# Editing a minibinder against the toxin YoeB

The target, toxin YoeB from the Parcubacteria group: MPRINKSSTTPRFEKSFRNLSGEIRKSAEKKIVLFESEFLHPSLKTHKLKGPLSNFWAFSITKSYRVLFRFLKSNEVIYYDIDTHDIYKK

The starting design, an 87-residue helical minibinder: MSEEIKEILMKYGGNDAEKMQFILATARVYIEAEKKGKTSEESIFNALVENGTLDLEDEEFKKLFKKLYNSPDFKKLVELVKKEMAQ

The site on the target combined two aromatic strand residues, Trp57 and Phe71, with a series of loops. These supplied Met1, Pro2 and Ile4 at the N-terminus, Phe39 and Leu40, the stretch from Thr46 to Lys50, and Asn75. The starting binder met this surface mainly with its second helix, through Ala17, Glu18, Met20, Gln21 and Leu24.

All structures and effects described here came from computed models and their interface scores, with nothing measured by experiment. Each variant was built on, and compared with, the baseline, meaning the best design up to that point.

1. M85E increased predicted affinity and became part of the baseline. The position lay in the binder's fifth helix, and neither methionine nor glutamate kept up a contact with the target. An indirect effect through charge or the binder's own fold is possible, but the contacts did not explain the gain.

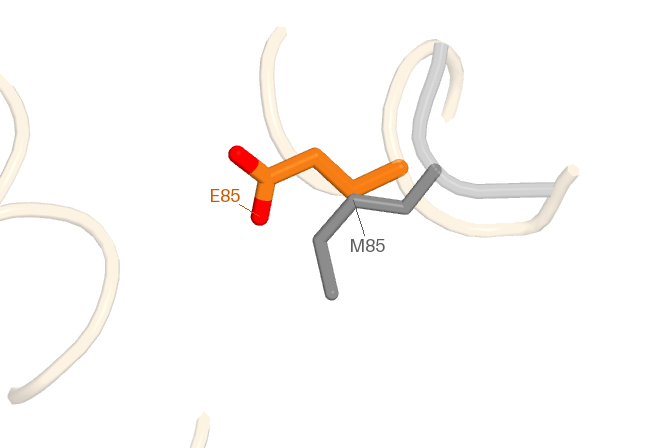
M85E, with no target residue near enough to draw; close-ups show the old side chain in gray, the new one in orange and target residues in blue. In every panel, a dashed line is a polar contact in that particular model; a bond that most other predictions lack is treated as absent in the text.

2. With M20L, predicted binding was essentially unchanged, and the baseline kept methionine. In helix 2, Met20 lay against the target's Met1, Pro2, Phe39 and Leu40. The shorter leucine no longer reached Met1 but held the rest, while the binder's Met10 picked up target Pro2 and its Ala17 picked up target Asn75. This greasy patch seemed to accept either hydrophobic side chain.

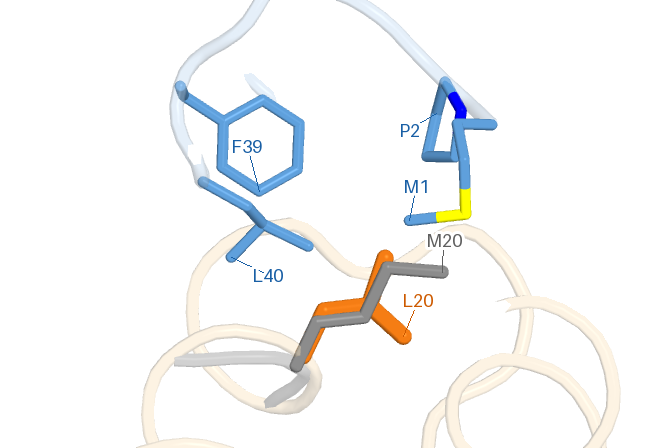
M20L beside target Met1, Pro2, Phe39 and Leu40.

3. E18Q sharply reduced predicted binding. In the baseline, Glu18 of helix 2 rested against the target's Trp57 and Phe71 and formed a hydrogen bond to Trp57. Glutamine touched both rings but lost that bond, and a new one from binder Asp16 to target Ser74 did not compensate. The two side chains are almost the same shape, which points to the carboxylate, a stronger acceptor for the indole NH than a neutral amide.

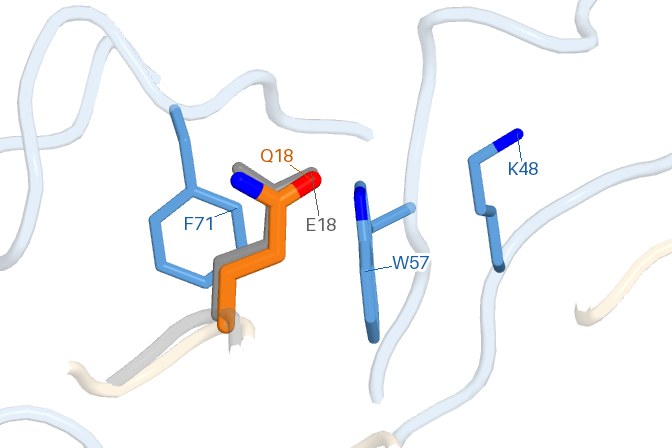
E18Q with target Lys48, Trp57 and Phe71.

4. Predicted affinity decreased with E18A. Alanine also stayed against target Trp57 and Phe71 without the hydrogen bond, and binder Asp16 again bonded to target Ser74. Both replacements thus suggested that touching the rings was not enough. Why alanine cost less than glutamine was not clear from the contacts.

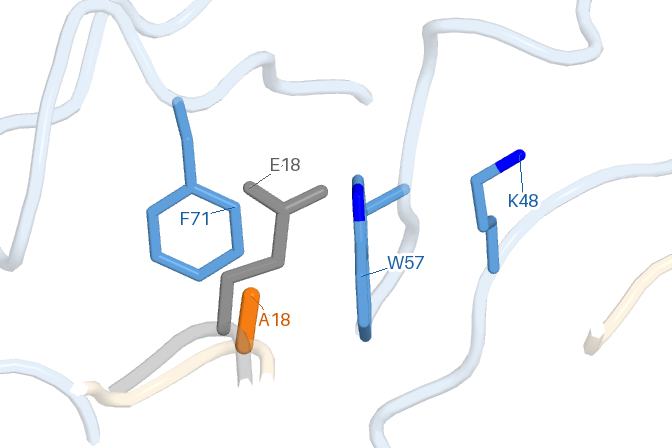
E18A with target Lys48, Trp57 and Phe71.

5. N15M caused a large decrease in predicted affinity. Asn15, in the loop leading into the binder's helix 2, made a backbone hydrogen bond to target Asn75. Methionine preserved it and added a contact with target Pro2, so no lost contact accounted for the result. Asparagine readily adopts turn conformations, and it may have helped to shape this loop.

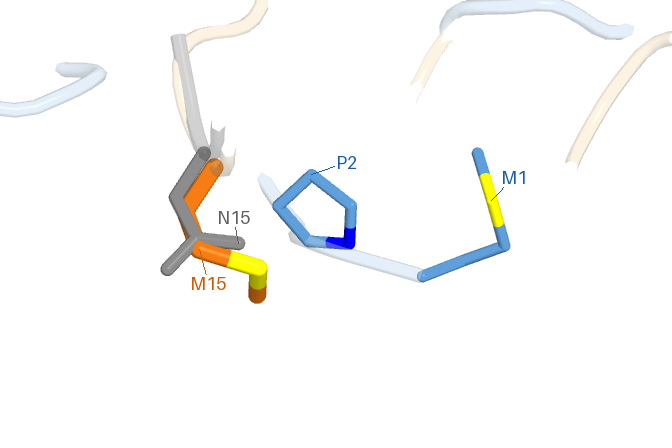
N15M near target Met1 and Pro2.

6. A25I/P72S improved predicted binding, and both edits were carried forward. Ala25 in helix 2 had no lasting contact with the target, whereas the larger isoleucine reached Trp57, laying a branched hydrocarbon against the indole. Binder Ala17 also gained a contact with target Asn75. Position 72, in a binder loop, stayed off the interface as either residue. Ile25 is the more obvious explanation, but the edits were not tested separately.

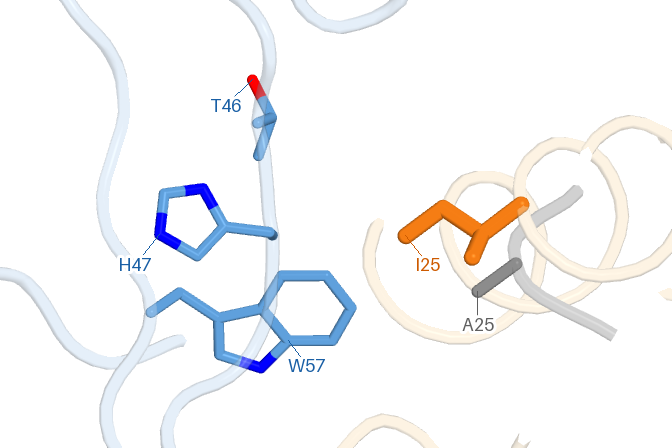
A25I with target Thr46, His47 and Trp57.

7. Q21L/I25S reduced predicted binding. Gln21 sat in the middle of the interface, touching the target's Phe39, Leu40, Thr46 and Trp57 and hydrogen bonding to the Phe39 backbone. Leucine gave up the bond, kept those neighbors and added Phe71, while the small, polar Ser25 only grazed Trp57. Binder Leu9 and Met10 gained contacts with target Leu40 and Met1, respectively, but binder Ala17 lost its packing against target Asn75 and binder Leu24 lost target Leu40. Either edit could have contributed to the decline.

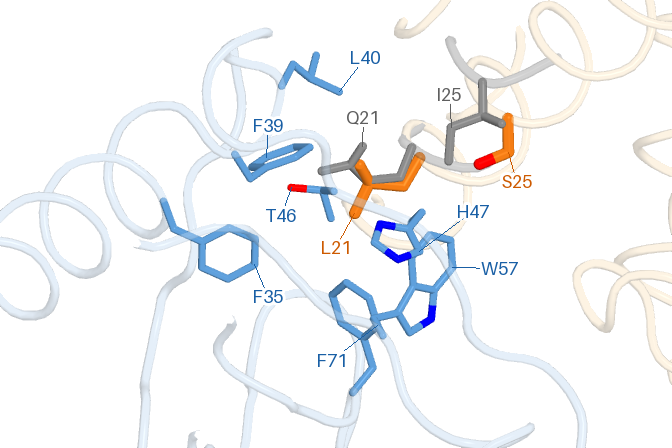
Q21L/I25S among target Phe35, Phe39, Leu40, Thr46, His47, Trp57 and Phe71.

8. E50R left predicted affinity about the same and was not kept. Glu50, in the binder's third helix, made a backbone hydrogen bond to the target's Lys50, and arginine made it too. A main-chain interaction can survive a change of side chain, which probably explains why even a charge reversal beside a lysine mattered so little.

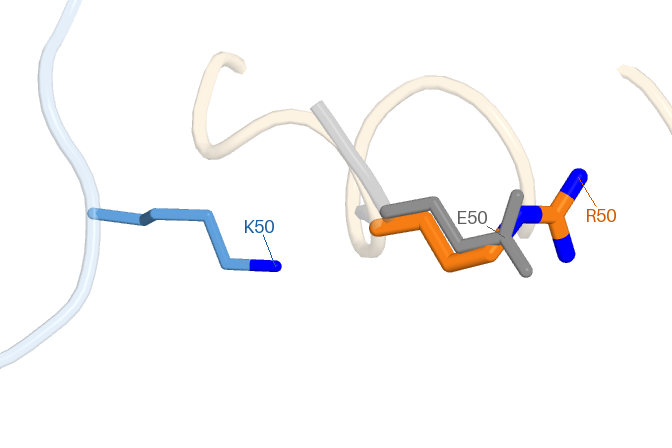
E50R next to target Lys50.

9. For G52R, predicted binding was greatly reduced. Gly52, in a binder loop, just brushed the target's Lys48, Leu49 and Lys50. Arginine pressed against Lys50, and the backbone hydrogen bond from binder Glu50 to that residue disappeared. A bulky, positive side chain may have been a poor match for this close approach to two lysines, or the loop may have needed glycine's backbone freedom.

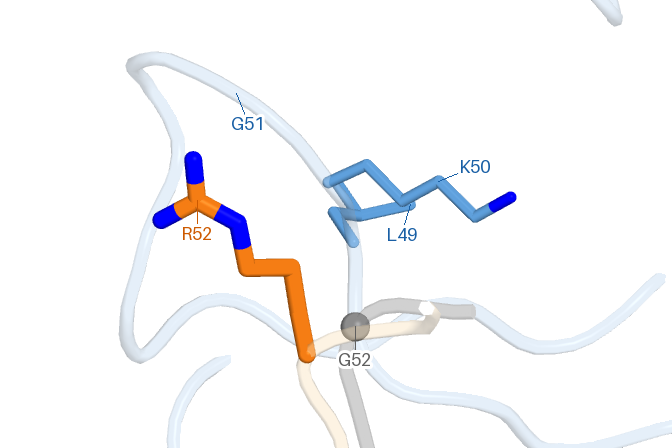
G52R with target Leu49, Lys50 and Gly51.

10. M1A decreased predicted affinity steeply. The binder's own Met1 had lain against target Leu40, and with alanine there the complex could no longer be modelled in a reliable arrangement. The long side chain may have helped cover that hydrophobic edge, although the uncertain model could not show what changed.

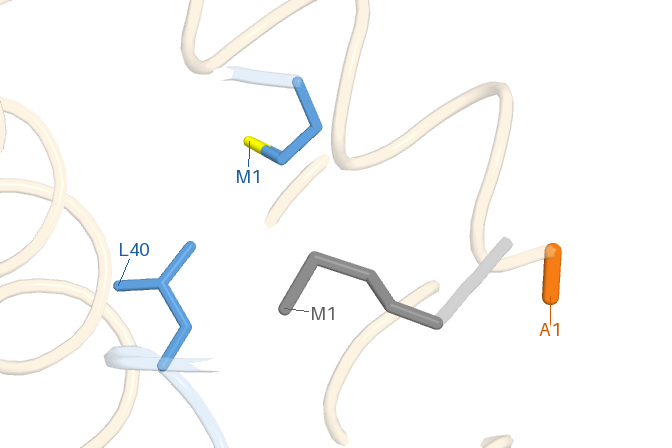
Binder M1A, laid onto the earlier design's pose, with target Met1 and Leu40.

11. A large drop in predicted affinity followed Q21A. Of the contacts made by Gln21, alanine retained only target Trp57, losing Phe39, Leu40, Thr46 and the hydrogen bond. The neighboring binder Met20 also came away from target Met1 and Phe39, although the two chains' Met1 residues now touched. Shrinking this central side chain probably left a gap and loosened the packing around it.

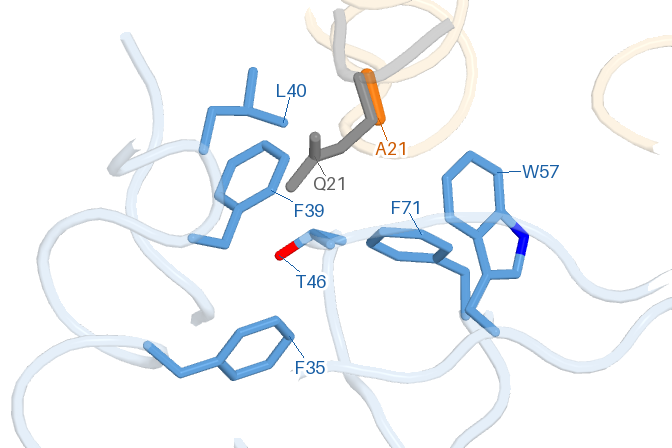
Q21A among target Phe35, Phe39, Leu40, Thr46, Trp57 and Phe71.

12. A17G/R28F strongly reduced predicted binding. Both positions lay in helix 2, where Ala17 had nestled against target Phe39, Phe71 and Asn75, with a backbone hydrogen bond to Asn75, and Arg28 had skimmed target Leu40 and Pro42. The variant could not be placed on the target with confidence. Glycine removes a methyl group and tends to destabilize helices, while phenylalanine replaces a flexible charge with a rigid ring, so either could have been responsible.

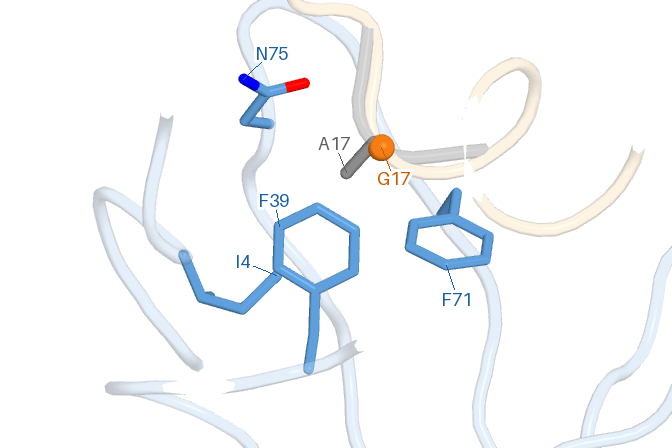
A17G, laid onto the earlier design's pose, with target Ile4, Phe39, Phe71 and Asn75.

13. Predicted binding was about unchanged by D16Q/Q21L, and the baseline stood. Binder loop position 16 made only glancing contact with target Asn75 as either residue. Leu21 again traded the hydrogen bond to target Phe39 for a contact with Phe71, and binder Ala17 again lost its packing against Asn75. Unless D16Q masked a penalty, filling the space at position 21 mattered more than the bond. That would also make I25S the likelier cause of the loss in variant 7.

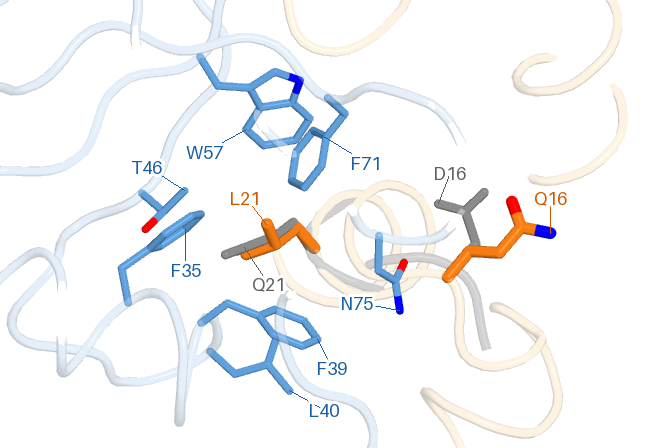
Q21L and D16Q with target Phe35, Phe39, Leu40, Thr46, Trp57, Phe71 and Asn75.

14. N15F/E50W decreased predicted affinity. Like methionine before it, binder Phe15 reached target Pro2 and kept the backbone hydrogen bond to Asn75. Binder Trp50 kept the backbone bond to target Lys50. The contacts offered no reason for the loss. The earlier single edits cast more suspicion on position 15, though a cost from tryptophan could not be excluded.

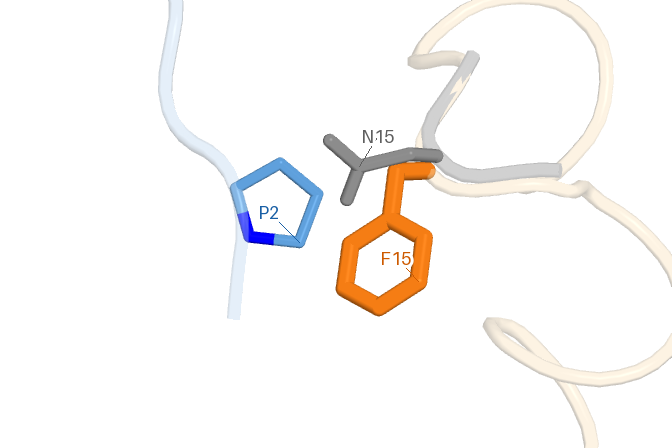
N15F beside target Pro2.

15. R28L greatly reduced predicted binding. Arg28 had made only light contact with target Leu40 and Pro42, yet the leucine variant had no dependable position on the target. Since variant 12 also put a hydrophobic residue here, its result need not have come from A17G. Arginine's charge or its role within the binder may have mattered, as its slight contacts did not explain so large an effect.

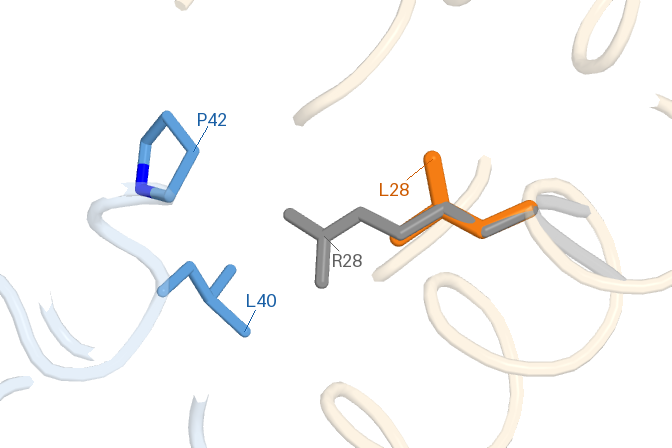
R28L, laid onto the earlier design's pose, with target Leu40 and Pro42.

16. V78I made no appreciable difference to predicted affinity and was not adopted. Neither residue, in the binder's helix 5, had a persistent target contact, and the extra carbon was apparently accommodated.

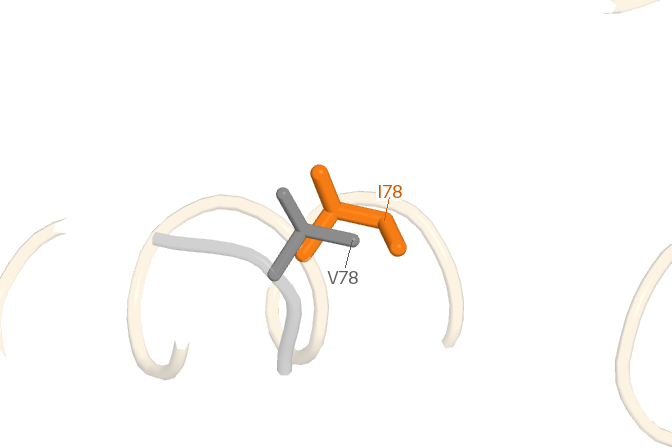
V78I, with no target residue near enough to draw.

17. With A17L, predicted affinity decreased. Leucine kept alanine's neighbors on the target, Phe39, Phe71 and Asn75, and extended to Pro2, Arg3 and Ile4. However, the backbone hydrogen bond to Asn75 was lost, as was the packing of binder Gln21 against target Phe39. The larger side chain probably propped the start of helix 2 away from the surface, so touching more residues did not mean a closer fit.

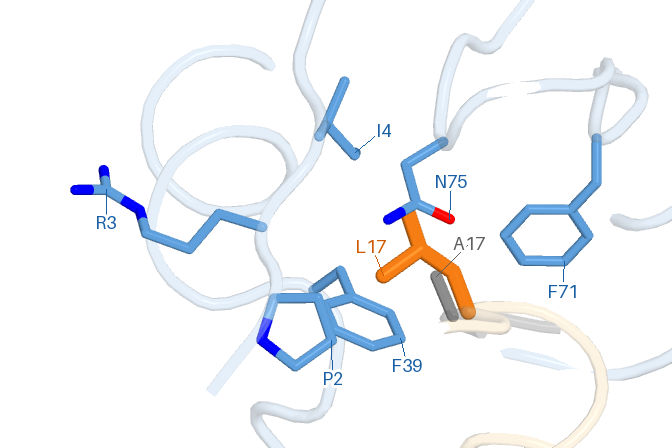
A17L with target Pro2, Arg3, Ile4, Phe39, Phe71 and Asn75.

The best design overall was variant 6, carrying A25I/P72S/M85E. Its predicted binding was much improved over the start, and its interface was modelled with confidence.

The final sequence: MSEEIKEILMKYGGNDAEKMQFILITARVYIEAEKKGKTSEESIFNALVENGTLDLEDEEFKKLFKKLYNSSDFKKLVELVKKEEAQ

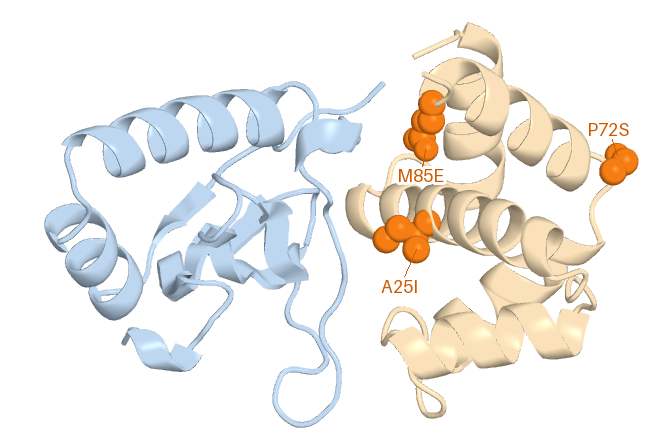
The whole final complex, with the target in pale blue, the binder in pale orange and side chains that differ from the start as orange spheres.

For this target, the predictions favored a helix lying closely across Phe39, Leu40, Trp57 and Phe71. On the binder, that meant a small alanine at 17, a glutamate at 18 to hydrogen bond with target Trp57, and methionine or leucine at 20. Position 21 called for enough bulk to fill the center, from glutamine or possibly leucine. Leu24 covered target Leu40, and isoleucine at 25 appeared to be useful against target Trp57.

Around that core, the predictions favored keeping the binder's Met1, Asn15, Arg28 and Gly52, along with the backbone hydrogen bonds to target Asn75 and Lys50. Glutamate at 85 was also preferred, for reasons the contacts did not reveal. The changes to avoid were removing the carboxylate at 18, shrinking 1 or 21 to alanine, adding bulk at 17 or 52, and putting hydrophobic residues at 15 or 28.